# Designing a minibinder against an XRE family transcriptional regulator

The starting design is a helical minibinder of 74 residues, modelled with its first two helices against an XRE family transcriptional regulator from Hyphomicrobiales.

Target sequence: MGVMDRRRSPIPYEAGKALQELGSNLKTARLRRNMTLEEVAGRIGVHRTTLAQAERGDPAVMAGTYVAALWVYGLTKELADLAAPERDAEGQALESASSRHRARSSLGGMSNDF

Starting binder sequence: DDLEDKLDDLQDLIIKEANKKAKKALKKGDLKEVAKYQKALRSVQQFVITKNPKKFSKKDAIKFYKKIKKLVEQ

Computed backbone of the complex, before any changes:
């Protein structure tokens, strides 16, 4: 039913693939627990079709729906840890390189004669 | 997707009925019947395990789940 075409270029391909994988994993988690779409959607306060769309990785579904589904399955801690600074090896490397750069700049202070 | 919706509906129907009958069988201590319905529930989960649309079409999944639905509803 949408009045608006949702195929606009809203997210990068790799982000869309990751969201589709998350949706598939939500479906796996639900089926492993022998829960219906109706049951889980009812617990989180959305229509069953909204949850079905999330399980397909639809980027139009609000992030809160994905988070609430994870909450039903007891998996919210995993989400909260995703971008944790201690788990971001590239960010840690960038921070260390920036610290060495600042330290070198301090030690190598300019020696200028007028 | 119309096939996705049918698959979701079939899965919900099977899960709801199998859960109900497994609970009834458990109250009666009929562990063989409990195992029957738990096997049906694992069969619904099989879709997730095979996650390869090239090898397992949605139409084939619907046929499979219709057989499981019939088994659970008997």
């Amino acid at each position: 039913m949408g009045v608006m075409d949702r195929r606009r270029s809203p997210i990068p391909y790799e982000a869309g693939k990751a969201l589709q994988e998350l949706g598939s994993n939500l479906k796996t988690a639900r089926l492993r627990r022998n829960m219906t779409l109706e049951e889980v959607a009812g617990r989180i306060g959305v229509h069953r079709t909204t949850l079905a769309q999330a399980e397909r990785g639809d980027p139009a579904v609000m992030a809160g729906t994905y988070v609430a589904a994870l909450w039903v399955y007891g998996l919210t801690k995993e989400l909260a840890d995703l971008a944790a600074p201690e788990r971001d090896a590239e960010g840690q490397a960038l921070e260390s390189a920036s610290s060495r750069h600042r330290a070198r700049s301090s030690l190598g202070g300019m020696s200028n004669d007028f | 997707d119309d096939l996705e919706d049918k698959l979701d509906d079939l899965q919900d129907l099977i899960i709801k009925e199998a859960n109900k009958k497994a609970k009834k069988a458990l109250k009666k201590g009929d562990l063989k019947e409990v195992a029957k319905y738990q096997k049906a529930l694992r069969s619904v989960q099989q879709f997730v395990i095979t996650k390869n649309p090239k090898k397992f079409s949605k139409k084939d999944a619907i046929k499979f789940y219709k057989k499981i639905k019939k088994l659970v509803e008997q």

On binder helix 1, D5, D8, D9 and D12 form salt bridges with a basic patch made of target K27, R30, R48 and R56. Further along, binder I15 rests on the target loop N34–M35–T36, while Q45 and V48 of helix 2 meet target L31. All structures here are computed, and every statement about binding is a prediction drawn from them, with nothing measured. Each variant is built on the current lead and compared with it.

## 1. D8->E, D12->P, N19->R

This variant should bind far less tightly than the starting design. No reliable pose emerges. Binder D12 originally pairs with target R30 and R48 and hydrogen-bonds to the backbone of L37 and E38. Proline can do neither and tends to distort helices, making it a plausible cause, though the other changes may contribute.

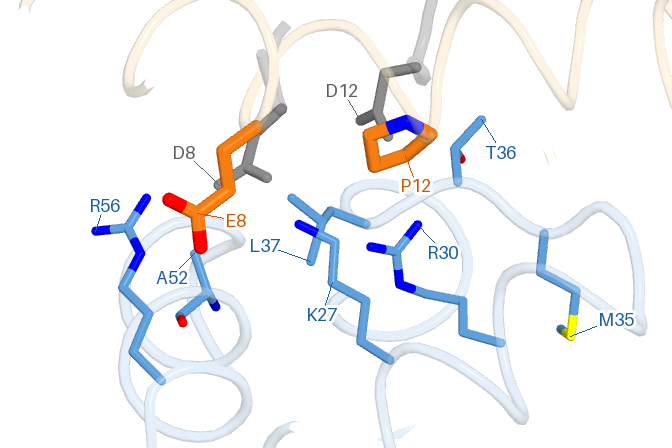
D12->P and D8->E, laid onto the earlier pose near target K27, R30, L37 and R56, with old side chains gray, new ones orange and target residues blue. The close-ups each come from a single predicted structure, whose polar contacts are dashed; the text goes by what most predictions agree on, which may be fewer bonds.

## 2. I15->T, Q45->D, V48->Y

With these changes, the predicted strength of binding shrinks sharply. The model cannot place the binder with confidence. Threonine offers the target loop less hydrophobic surface than I15, while aspartate and tyrosine alter the charge and bulk facing target L31. Any of these could spoil the fit.

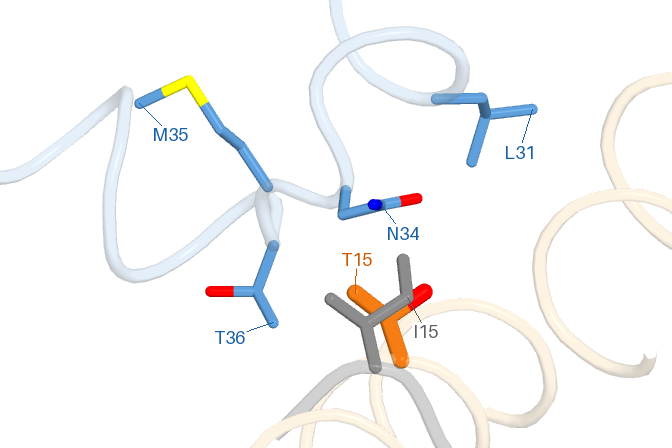
I15->T beside target L31, N34, M35 and T36.

## 3. D5->Q, D12->F, V48->H

The computed effect on binding is strongly detrimental. The complex has no dependable pose. The binder gives up two acids that paired with target arginines, and phenylalanine cannot accept the backbone hydrogen bonds that suit D12. Histidine also brings a polar ring where valine met target L31.

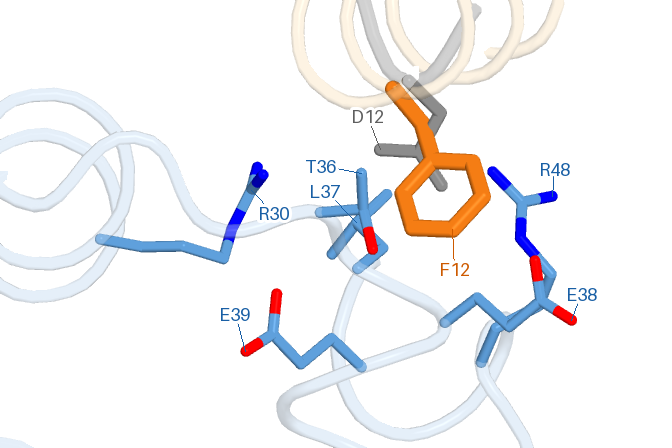
D12->F, laid onto the earlier pose near target R30, T36, L37, E38 and R48.

## 4. E4->R, D12->Q, Q45->R

After these changes, the predicted affinity is much lower. The binder's placement is again uncertain. Glutamine can hydrogen-bond but lacks the charge of D12, and arginine at position 4 puts a positive charge where glutamate lay against target R56. The part played by Q45->R cannot be separated from these.

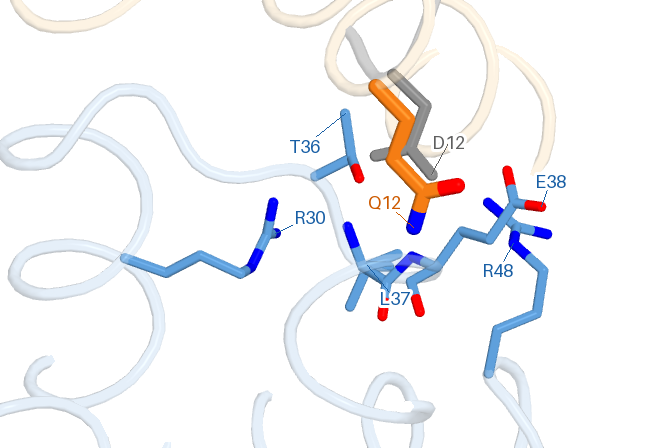
D12->Q, laid onto the earlier pose near target R30, L37, E38 and R48.

## 5. D9->Q, F47->Y, K51->T

In the model, this variant performs worse than the current lead. Binder D9 forms a salt bridge with target R48, which glutamine only grazes, and binder D12 now sits near the like-charged target E38. Positions 47 and 51 have no lasting target contact before or after, so the lost ion pair is the likeliest explanation.

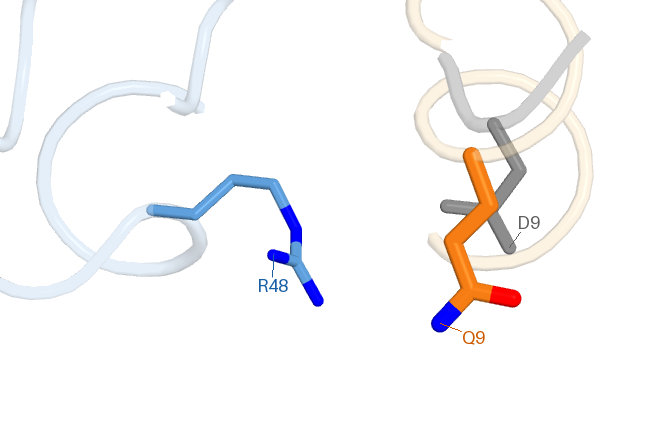
D9->Q beside target R48.

## 6. D5->N, D8->M, I15->V

When these changes are introduced, predicted binding is greatly weakened. No trustworthy pose remains. Neutral side chains cannot reproduce the salt bridges from binder D5 to target R56, or from D8 to K27 and R56. Valine also offers the target loop one carbon less than isoleucine, so both charge and packing may suffer.

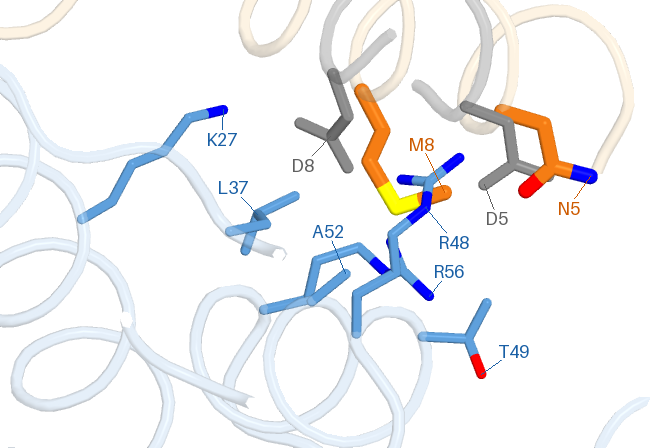
D8->M and D5->N near target K27, L37, R48 and R56.

## 7. E4->D, D9->P, V48->I

This variant should bind much less tightly than the current lead. Two local contacts look helpful: binder D4 adds a salt bridge to target R56, and I48 reaches T28 as well as L31. However, proline abandons target R48, and binder Q45 loses its packing against R32. A missing ion pair and a strained helix probably outweigh the gains.

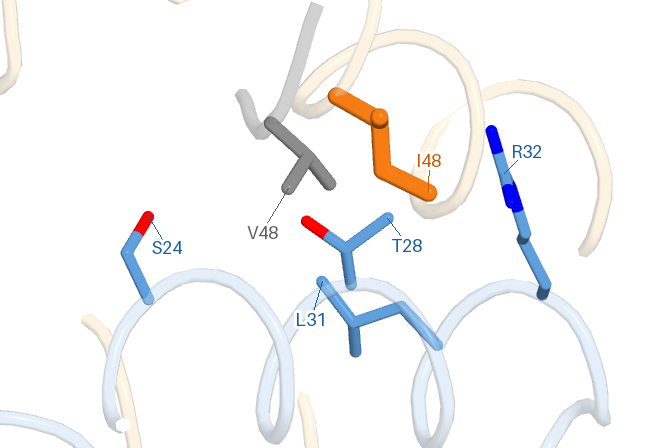
V48->I near target S24, T28, L31 and R32.

## 8. D5->Y, D12->Q, I15->F

For this variant, the computed strength of binding falls steeply. The model settles on no convincing pose. Two acids that faced target arginines are gone, and phenylalanine may be too bulky for the place I15 occupies. Every replacement of D12 so far accompanies a large loss, though always alongside other changes.

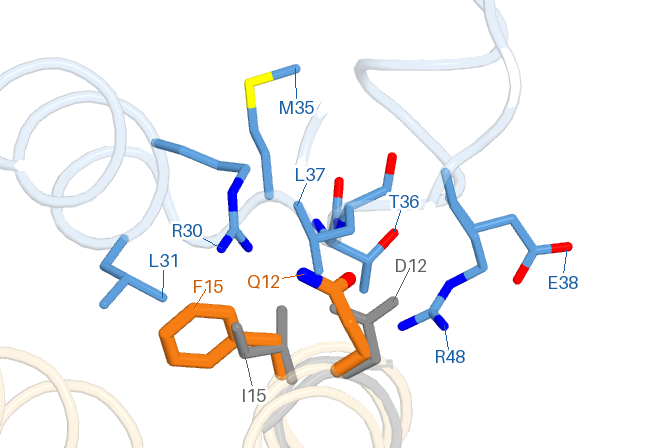
D12->Q and I15->F, laid onto the earlier pose near target R30, M35, T36, L37 and R48.

## 9. E4->D, Q11->E, N52->M

The predicted effect on binding is favorable, and all three changes pass into a new lead. Binder Q11 only brushes target K27, R30 and L31, whereas glutamate, of nearly the same shape, forms salt bridges with K27 and R30. Binder D4 still lies against target R56, and M52 makes no lasting contact.

There are costs: the D5–R56 and D8–K27 binder–target bridges disappear, binder Q45 no longer packs against R32, and D12 lies near target E38. The new ion pairs plausibly more than compensate, although Q11->E is not tested alone.

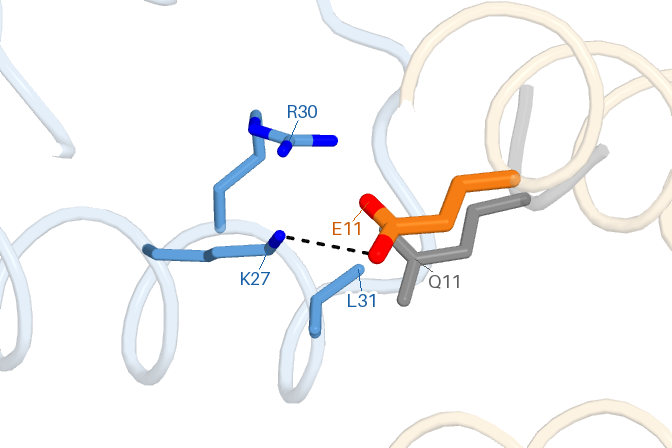
Q11->E beside target K27, R30 and L31.

## 10. D12->E, N19->T, I49->L

After these changes, the expected affinity is far lower than the current lead's. Binder E12 keeps the contacts of aspartate, and L49 meets target T28 as isoleucine does. The one clear loss is the hydrogen bond from binder N19 to the backbone of target N34, a residue that threonine scarcely reaches. The longer acid may also fit less comfortably, but the contacts do not fully explain so large a drop.

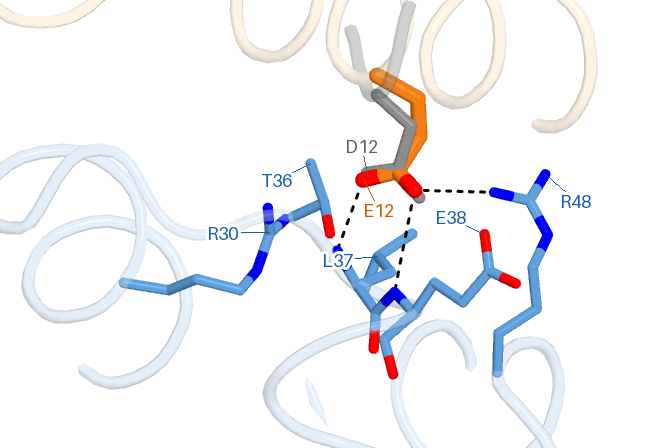
D12->E among target R30, T36, L37, E38 and R48.

## 11. D1->S, K6->Q, Q45->R

In the prediction, this variant performs better than the current lead and replaces it, with all three changes retained. Binder R45 gives up glutamine's hydrogen bonds to target N34 and the L31 backbone, but packs against both L31 and R32. Its long aliphatic stem may suit this surface despite the nearby positive charge. Neither S1 nor Q6 holds a target contact, though indirect effects are possible.

Q45->R also appears in variant 4, so the loss there more likely comes from its companion changes.

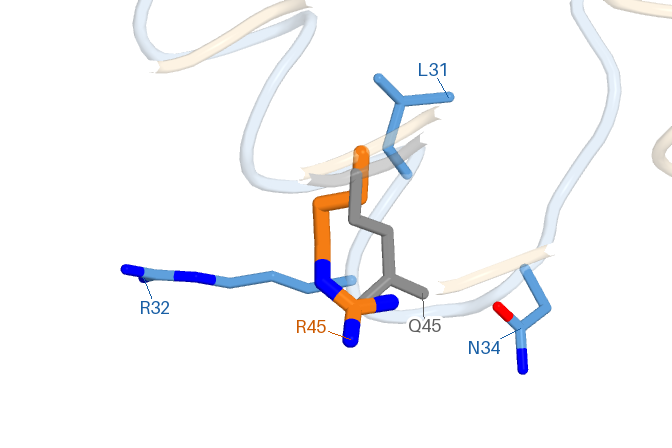
Q45->R beside target L31, R32 and N34.

## 12. D2->E, Y65->F, I68->L

When these changes enter the current lead, modelled binding is weakened. None of the three binder positions has a lasting target contact in either form, so the contacts offer no explanation. Positions 65 and 68 lie in helix 3 and might help support the binding helices.

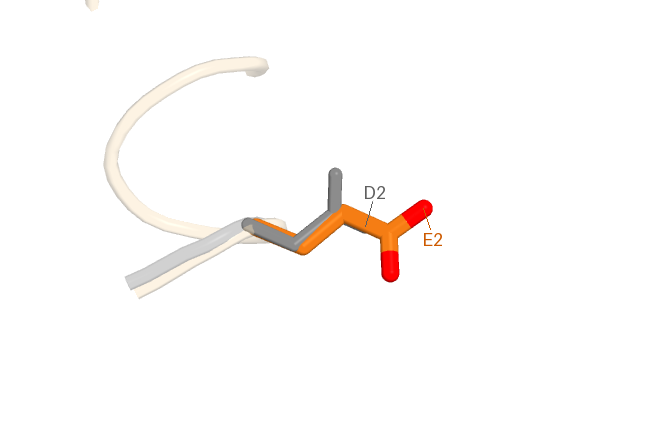
D2->E, with no target residue close enough to be drawn.

## 13. Q46->E, P53->S, K54->G

This variant should bind less tightly than the current lead. The changed residues make no sustained contact with the target, yet binder M52 now meets target S24 and I49 leaves T28. Serine and glycine may loosen the loop after helix 2 and so disturb its packing.

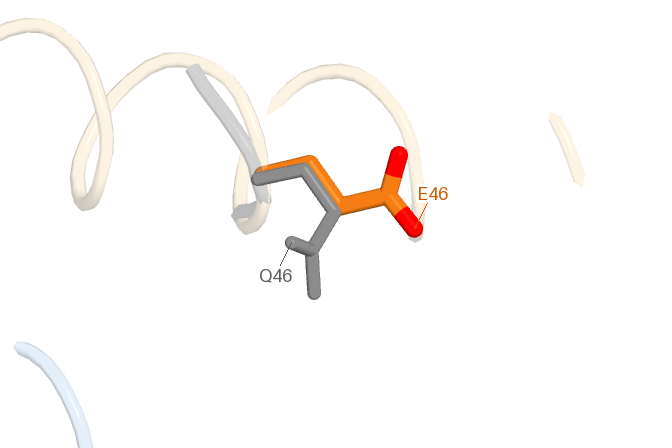
Q46->E, with no target residue near enough to show.

## 14. Q46->E, F47->I, L71->H

Here the predicted strength of binding persists at about the same level, and the lead is unchanged. None of these positions engages the target, although binder R45 gains a hydrogen bond to the backbone of target L31. Since Q46->E is tolerated here, the loop changes become the likelier cause of the loss in variant 13.

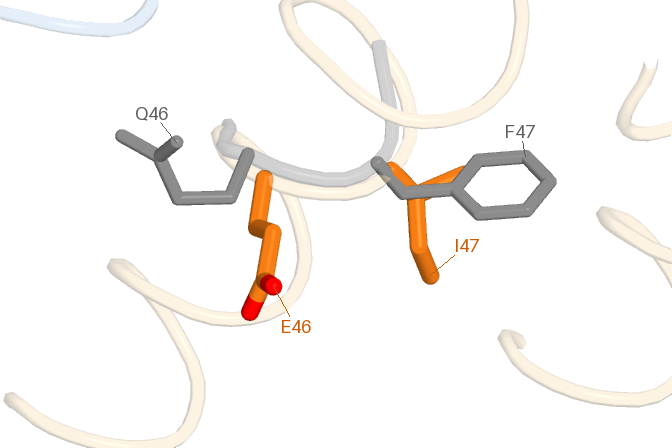
Q46->E and F47->I, with no target residue close enough to be drawn.

## 15. D2->E, I49->Q, I68->L

The computed effect on binding is severely detrimental. Binder Q49 still touches target T28, but the overall pose shifts. Variant 12 shares the other two changes and loses less, which suggests that a polar amide is a poor substitute for isoleucine here. The comparison is imperfect because that variant also carries Y65->F.

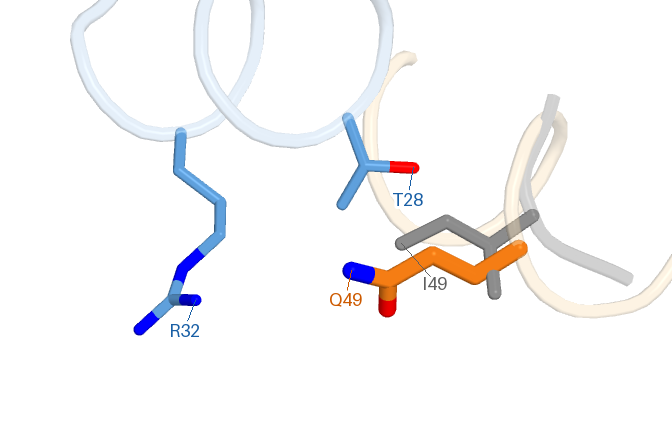
I49->Q near target T28 and R32.

## 16. D8->S, D9->N, R45->Y

After these changes, the predicted affinity is lower. Serine loses the bridge from binder D8 to target R56 and only skims L37, while asparagine reduces the D9 bridge with target R48 to a hydrogen bond. Binder Y45 packs against target T28, L31 and R32, but I49 loses T28. The wider aromatic contact apparently cannot repay two lost ion pairs.

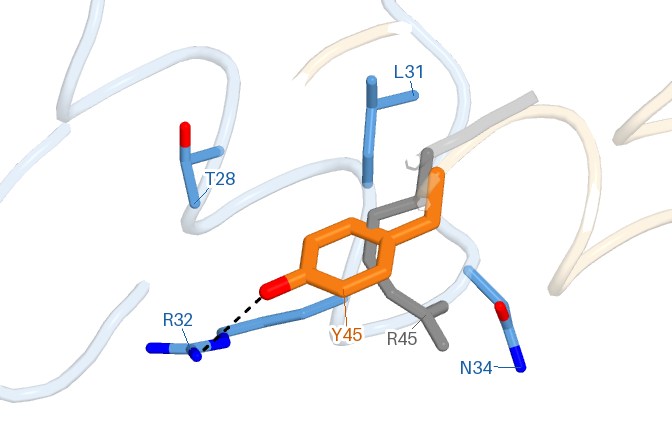
R45->Y against target T28, L31, R32 and N34.

## The best design and what the target favors

The best design is variant 11, which carries D1->S, E4->D, K6->Q, Q11->E, Q45->R and N52->M. It is predicted to bind better than the starting design, and its interface is modelled with confidence.

Final binder sequence: SDLDDQLDDLEDLIIKEANKKAKKALKKGDLKEVAKYQKALRSVRQFVITKMPKKFSKKDAIKFYKKIKKLVEQ

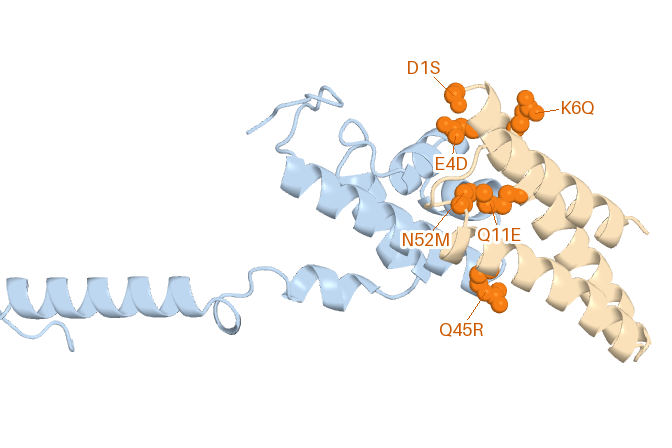
The final complex, with the target pale blue, the binder pale orange and side chains that differ from the start as orange spheres.

Above all, the predictions favor an acidic face on binder helix 1. D4 and D8 pair with target R56, D9 and D12 with R48, and E11 with K27 and R30. Position 12 appears best left as aspartate, which also hydrogen-bonds to the backbone of target L37 and E38. Every variant replacing it fares far worse, even with glutamate, although none changes it alone.

Beside this charged patch, the models favor moderate hydrophobic side chains: binder I15 on the target N34–T36 loop, L41 on N34, V48 on K27 and L31, and I49 on T28. Binder N19 supplies a hydrogen bond to the target N34 backbone, and position 45 accommodates a long arginine across target L31 and R32.

The predictions argue against neutralizing the acids at binder positions 8, 9 and 12, putting proline in helix 1, or making position 49 polar. They also suggest caution with helix 3 and the loop after helix 2, where changes can accompany weaker computed binding without touching the target.